# A nanobody against a Skermanella DUF4142 protein

The starting design was a nanobody (VHH) modelled against a mostly helical patch of a DUF4142 domain-containing protein from Skermanella. All structures and effects on binding described here were computed by structure prediction, not measured.

Target sequence: MRKVRLATAGFALVVLAGCSSPFGMANLAKESSSLSAADRSFISQAAYGSLAEVELGELAQTQASSQQVREFGGRMVTEHTQMNKDLVALASNKGITPPSSPDPGRQEIGDMLEQLSGAEFDRQYVPQQLADHEATLGLFQIQSNRGQDVELRQFAQRYTPVIQRHVEMLRRMSTQAISSN

Starting nanobody: QVQLQESGGGLVQAGGSLRLSCAASGNSGSIYNSGWYRQAPGKERELVASISLSGIIYYADSVKGRFTISRDNAKNTVYLQMNSLKPEDTAVYYCAAKTRAGSFRQLRSEKSYSYWGQGTQVTVSS

Here is the predicted structure of the unmutated complex.
């Protein structure tokens, strides 16, 4: 037909200019940088934990007696490094700089474990890892279900199964009595 | 039996940049922690930045945001990119390394490093 089938004459558009929504500003509230205090706490706690797991996993690779514990340490380095990388990227996109070192309490644990080797390392490392990972699993499950920020909730949901597998591995090591000789 | 060789030092005007390199050689085990220390005339040697094998990093407060430490494990080399240099950054810069994993506090502990380079001069003029 005619090329100008659109009588832009506005017909259509005018209508409705309606306008306006106004505010999309009210609708945009969800894109604001208003992370909840719980969301910010999750970022800090997740970063503290993952940085510690990388540090402690490096120690386990060289100081543990059991091959199973050394291999678990290597898995901690690999998987918590990736998790922390994803967390840092996500938090940075929201204007938050996560911690870049473990919290003081986890630093004290690292200092203690560094002094140990052999079976003594294993006896201290495995229970500490189990307790910390169980607490971390709870933290991630809460964020997965009740976090306000959608992306942090999705992050927690993505990594909850990873942390759960770590807990299962640690429980298995605990029932095997870690005694290797 | 690890030997460390720094390079990249020199004279630069304030606001300029330098990149230091530290190449490791020898038949020892893997380099785990590595770092850069500096010593200005009349001052104690101080940690500038350090990095673990897996990439955990520490920066001194005085250099955060201006300096970047990195490593290339395939080349056994650690780098310090120094931007926005100030006259206060003038010092001899030393590379340090250790061949065993250490805690995060060991990353910051001068005594934990067993191998040291001979140093490279960085001079920042106003």
């Amino acid at each position: 037909m005619r090329k100008v089938r659109l009588a832009t004459a506005g017909f259509a558009l005018v209508v409705l200019a309606g306008c306006s929504s106004p505010f999309g500003m009210a609708n945009l509230a969800k894109e604001s940088s208003s992370l909840s205090a719980a969301d910010r706490s999750f970022i800090s706690q997740a970063a503290y934990g993952s940085l510690a797991e990388v540090e402690l996993g490096e120690l386990a690779q060289t100081q543990a007696s059991s091959q199973q514990v050394r291999e678990f340490g290597g898995r901690m380095v690999t998987e918590h490094t990736q998790m922390n990388k994803d967390l840092v990227a996500l938090a940075s996109n929201k204007g938050i700089t996560p911690p870049s070192s473990p919290d003081p309490g986890r630093q004290e644990i690292g200092d203690m474990l560094e002094q140990l080797s052999g079976a003594e390392f294993d006896r201290q490392y495995v229970p500490q890892q189990l307790a910390d990972h169980e607490a971390t699993l709870g933290l991630f499950q809460i964020q997965s279900n009740r976090g306000q920020d959608v992306e942090l909730r999705q992050f927690a949901q993505r990594y909850t199964p990873v942390i759960q597998r770590h807990v299962e591995m640690l429980r298995r090591m605990s029932t095997q009595a870690i005694s290797s000789n | 039996q690890v030997q460390l060789q720094e390079s990249g030092g020199g004279l630069v005007q304030a606001g300029g940049s330098l990149r230091l390199s530290c190449a490791a050689s020898g038949n020892s085990g893997s380099i785990y922690n590595s770092g850069w220390y500096r010593q200005a005339p009349g001052k104690e040697r101080e940690l500038v930045a350090s990095i673990s094998l897996s990439g955990i990093i520490y920066y001194a407060d005085s250099v955060k945001g201006r300096f970047t430490i990195s490593r290339d494990n395939a080349k056994n080399t650690v780098y310090l990119q120094m931007n926005s240099l100030k006259p206060e950054d003038t010092a001899v810069y030393y590379c340090a390394a250790k061949t065993r994993a250490g805690s995060f506090r060991q990353l910051r502990s001068e005594k934990s490093y067993s191998y040291w380079g001979q140093g490279t001069q960085v001079t920042v003029s106003s």

Numbering is sequential along each chain and follows no antibody scheme. Among the binder's three loops, CDR1 set Y32 against target T62, while in CDR2, S54 hydrogen-bonded to target E58 and I56 rested on target V54 and E55. CDR3 supplied A101 and the stretch from S103 to Q106, which together spanned the target's acidic E55, E58, D111 and E114. Each round altered the working design, the best found up to then.

## CDR3 and its neighbours in CDR2

Round 1 tried S103Y, replacing a serine that lay against target G110 and hydrogen-bonded to target D111 and E114. With this change, the modelled complex seemed more loosely bound, and the serine stayed. The variant could not be placed reliably. A tyrosine ring may be too bulky for this close approach.

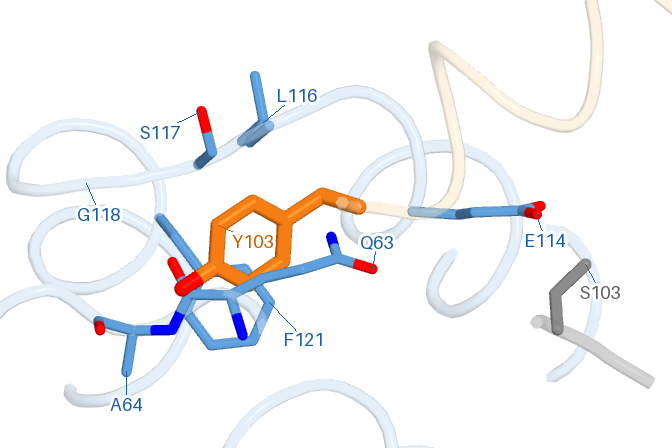
S103Y overlaid on the earlier pose near target E114, L116 and F121, with the old side chain gray, the new one orange and target residues blue. Dashes in these pictures mark polar contacts in a single prediction; only those that persist from model to model count as bonds in the text.

Round 2 paired L53H with F104Q. The leucine only grazed target E58, whereas the phenylalanine nestled against target S101, P102 and Q107 and bonded through its backbone to target E55. Our calculations indicated that the pair disfavored complex formation, so it was dropped. No dependable pose emerged. Losing the aromatic ring is a plausible cause, though neither change was tested alone.

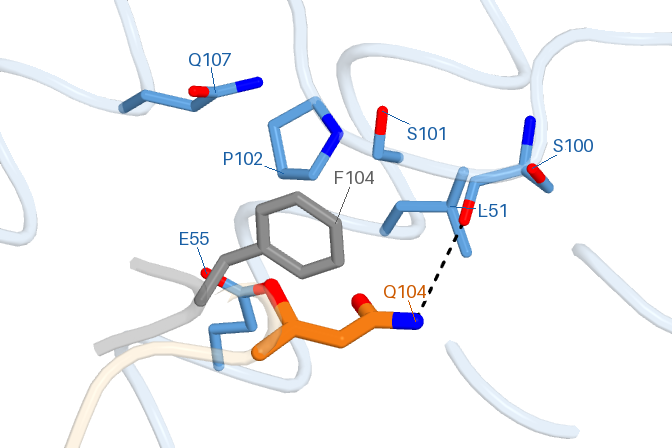
F104Q beside target E55, S101, P102 and Q107.

Round 3 made R105L, at an arginine that formed a salt bridge with target D111. The model said this weakened the interface, and R105 remained. The new geometry was uncertain, but leucine has no charge to offer an aspartate, which probably mattered.

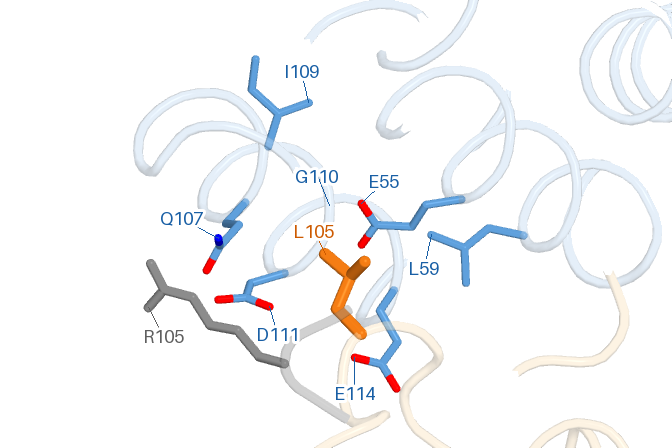
R105L overlaid on the earlier pose near target Q107, D111 and E114.

Round 4 introduced S109N at a CDR3 position with no lasting target contact. With S109N, the predicted complex seemed more tightly bound, and it became the working design. The asparagine made no steady contact either, but binder K98 gained a salt bridge to target E114, while binder S103 and R105 settled against target D111 and Q107, respectively. The change may have acted through the loop's shape.

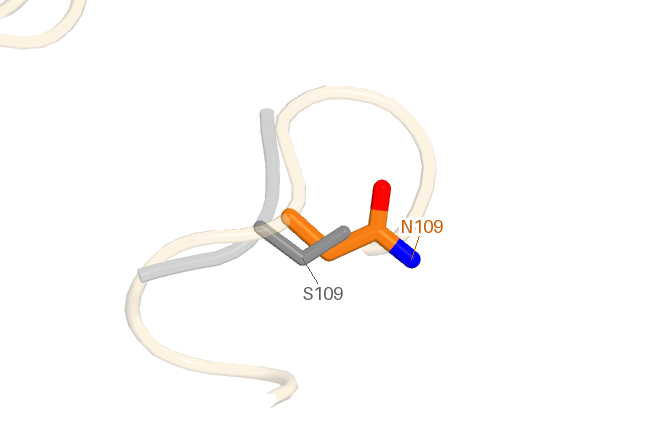
S109N, with no target residue close enough to draw.

Round 5 combined S52F in CDR2 with A101G in CDR3. The serine brushed target E58, and the alanine sat on target E58 and L59. Our calculations indicated that the pair strongly disfavored binding, and it was discarded. With no trustworthy pose, crowding by phenylalanine and loosening of the loop by glycine both remained possible explanations.

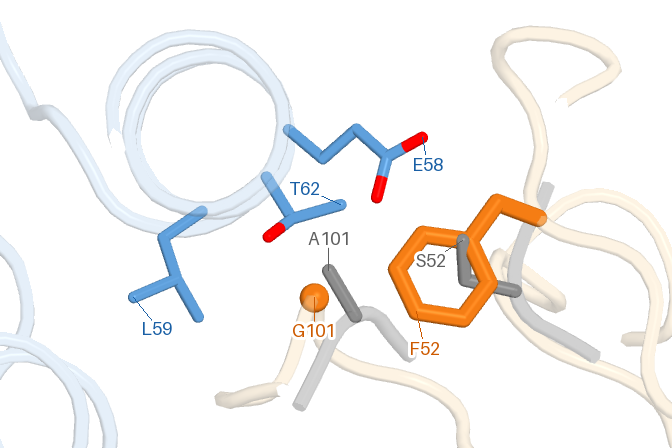
S52F and A101G with target E58, L59 and T62.

## The CDR3 stretch facing target D111 and E114

Round 6 tested F104R and R105K. The phenylalanine still lay on target S101, P102 and Q107, and the arginine bonded to target Q107 and D111. The model said the pair greatly weakened the interface, so neither was kept. It gave no clear placement. Both ring packing and arginine's bonding geometry may have been lost, but their shares could not be separated.

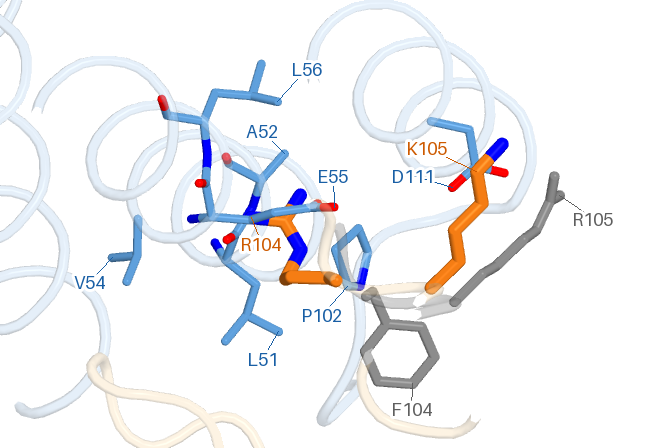
F104R and R105K overlaid on the earlier pose near target E55, P102 and D111.

Round 7 changed only that arginine, the partner of target Q107 and D111, through R105Q. With glutamine there, the modelled complex seemed far more loosely bound, and the change was rejected. The pose was unresolved. Glutamine can form hydrogen bonds but no salt bridge, suggesting that polarity alone was insufficient.

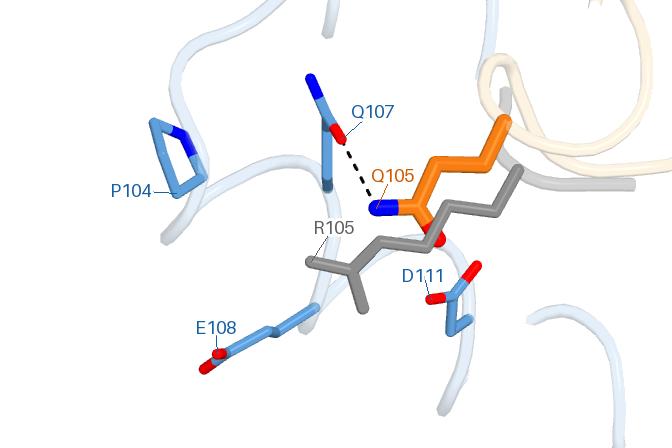
R105Q with target P104, Q107, E108 and D111.

Round 8 tried G102V, at a glycine that skimmed target E55, L59 and E114. Our calculations indicated that it was roughly neutral toward complex formation, and the working design kept glycine. Valine leaned on target E114 while binder K98 lost its salt bridge to that residue, so gain and loss may have cancelled.

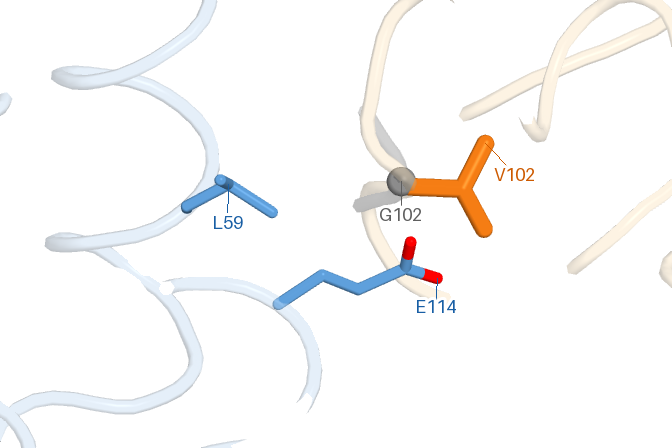
G102V beside target L59 and E114.

Round 9 made Q106S, shortening a side chain that rested against target E114. The model said this strengthened the interface, and it was carried forward. Serine hydrogen-bonded to the same glutamate, and a well-placed hydroxyl probably suited the carboxylate better than simple contact had.

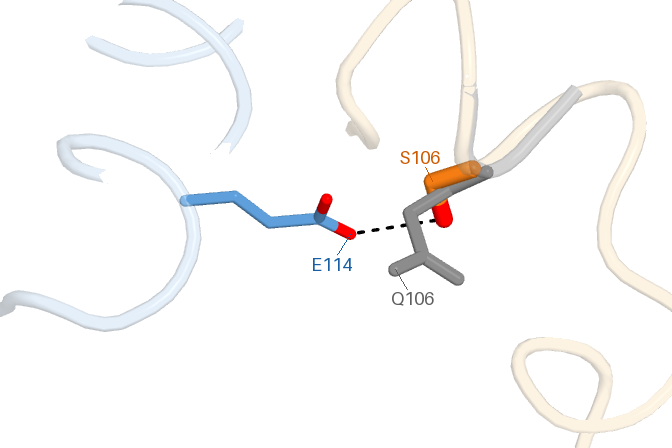
Q106S beside target E114.

Round 10 joined I56L with S103T. The isoleucine touched target V54, E55 and E58, and the serine hydrogen-bonded to target D111 and E114. With both changes, the predicted complex seemed more loosely bound, and they were set aside. Leucine retained only target E55, and binder S52 lost a hydrogen bond to target E58. Threonine kept the side-chain bonds and reached target E55, but lost a backbone bond to target E114. Either altered shape could have been responsible.

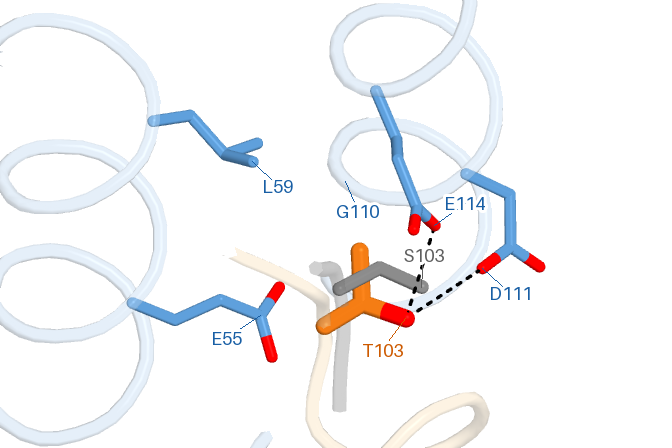
S103T among target E55, G110, D111 and E114.

Round 11 applied S106D to the new serine bonded to target E114. Our calculations indicated that it strongly disfavored complex formation, so serine stayed. No reliable pose was found, but repulsion between aspartate and target D111 and E114 is a likely reason.

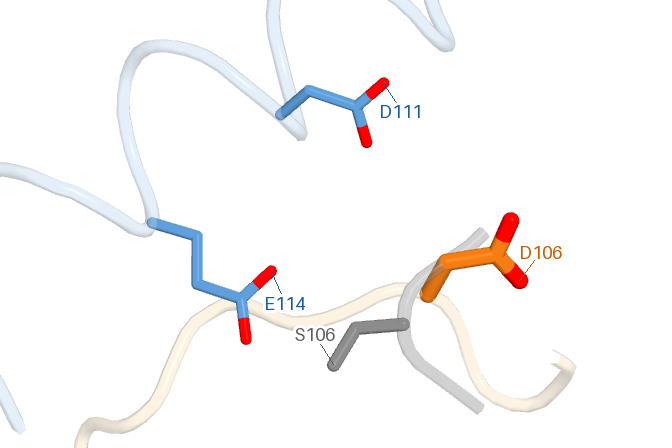
S106D overlaid on the earlier pose near target D111 and E114.

## Outlying positions in CDR1 and CDR3

Round 12 brought S28T in CDR1 together with S112A in CDR3. Neither serine touched the target consistently. The model said the pair strengthened the interface, and both entered the working design. The new residues also lacked steady contacts. Elsewhere, binder Y32 gained a hydrogen bond to target E58 as binder S54 lost one, and binder I56 reached target V77. A subtle resettling of the loops is possible, though neither change could be credited individually.

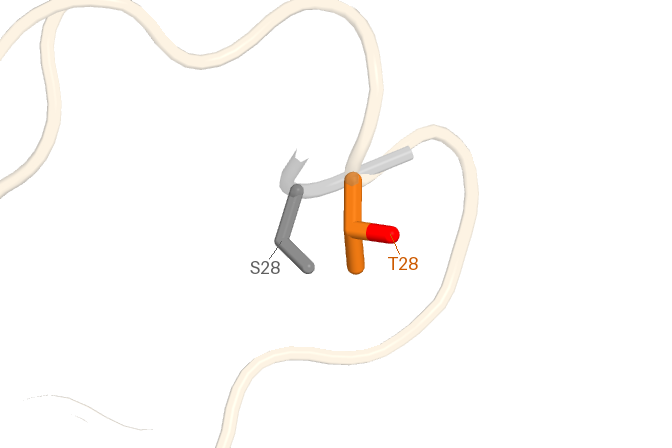
S28T, with no target residue near enough to show.

## Across the central contact surface

Round 13 tested R105K alone, where arginine lay along target Q107 and paired with target D111. With lysine, the modelled complex seemed far more loosely bound, and arginine was retained. The variant had no convincing placement. Since lysine preserves the charge, the site probably depended on arginine's reach or its flat guanidinium group, which leucine and glutamine also lack.

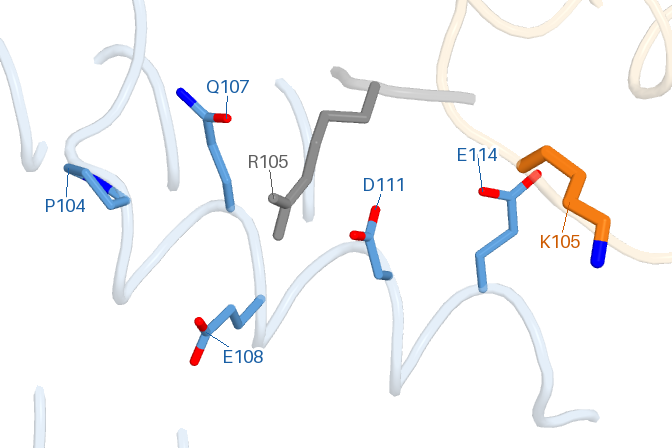
R105K overlaid on the earlier pose near target Q107, E108 and D111.

Round 14 made A101P, at an alanine that touched target E58 and L59 and bonded through its backbone to target T62. Our calculations indicated that this disfavored binding, and it was not adopted. Proline touched all three but lost the hydrogen bond. Binder Y32 and S54 lost bonds to target Q61, and binder R100 left target Q63, although binder S54 and R105 regained bonds to target E58 and Q107, respectively. Proline's rigidity and missing backbone NH may explain the shift.

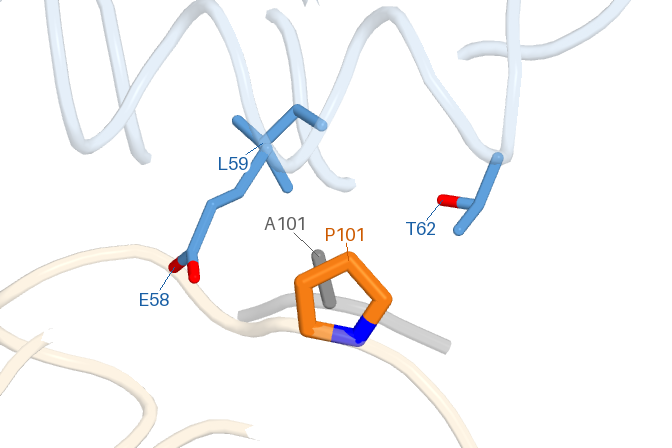
A101P against target E58, L59 and T62.

Round 15 returned to G102V, with the glycine still only skimming target E55, L59 and E114. The model now said it greatly weakened the interface, so glycine stayed. Binder K98 again lost its salt bridge, but this time valine hardly met target E114. That missing compensation may have contributed, though the contacts did not fully explain so large a drop. The working design had acquired Q106S, S28T and S112A since round 8, and a change's effect can depend on such background.

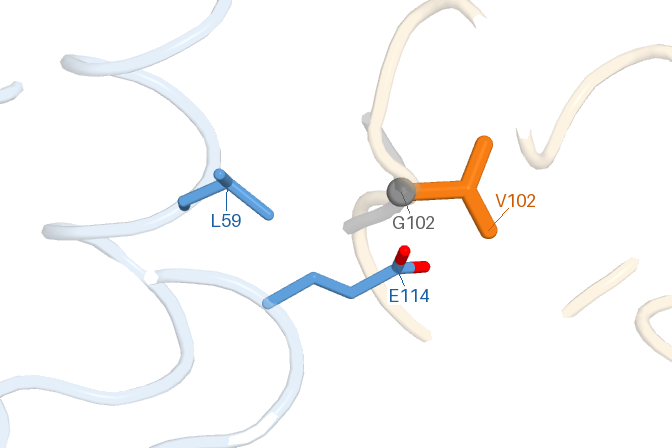
G102V near target L59 and E114.

Round 16 combined S54A with A101P. The serine hydrogen-bonded to target Q61, and the alanine contacted target E58, L59 and T62. With the pair, the predicted complex seemed far more loosely bound, and both were dropped. Binder A54 made only glancing contacts, proline again lacked the backbone bond, and binder Y32 lost its hold on target E58 and Q61. Because the result was poorer than with A101P alone, removing the hydroxyl probably added a cost, at least alongside proline.

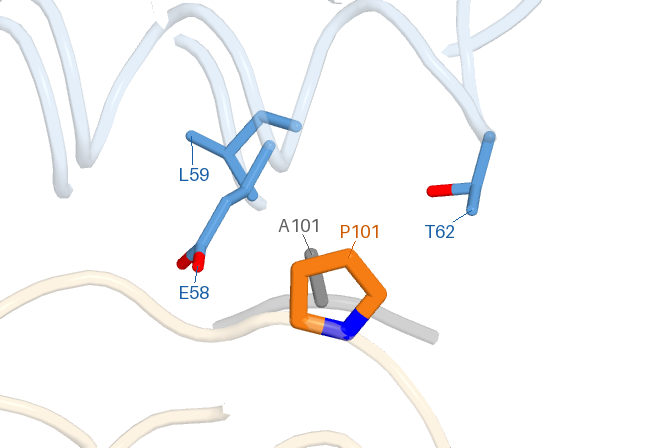
A101P with target E58, L59 and T62.

## The whole interface

The best design came from round 12 and carried S28T, Q106S, S109N and S112A. It was predicted to bind far better than the start, with a confidently modelled interface.

Final nanobody: QVQLQESGGGLVQAGGSLRLSCAASGNTGSIYNSGWYRQAPGKERELVASISLSGIIYYADSVKGRFTISRDNAKNTVYLQMNSLKPEDTAVYYCAAKTRAGSFRSLRNEKAYSYWGQGTQVTVSS

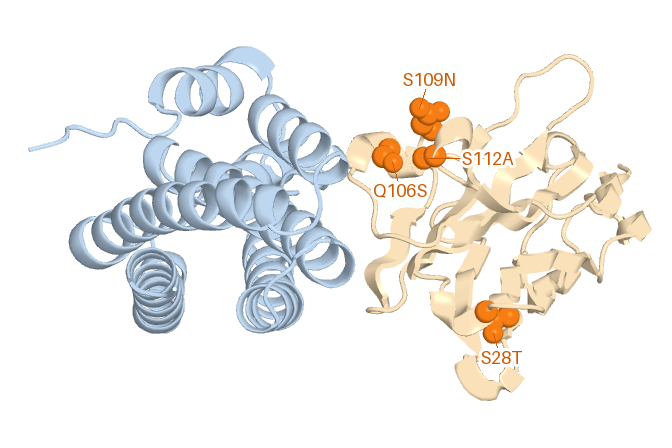
The final complex, with the target pale blue, the binder pale orange and side chains that differ from the start as orange spheres.

The predictions favored a binder that met target D111 and E114 with positive charges and small hydroxyls: arginine specifically at 105, lysine at 98, and serines at 103 and 106. Binder F104 supplied a ring against target S101, P102 and Q107, though it was never changed alone. Along the target helix from V54 to Q63, the favored design offered hydrogen bonds from Y32, S52 and S54, packing from I56 and R100, and a compact alanine at 101. Changes outside the contact surface also improved predicted binding.

The predictions argued against an acid at binder position 106, a bulky ring at 103, proline at 101, valine at 102 in the final background, and every replacement tried for R105, even lysine.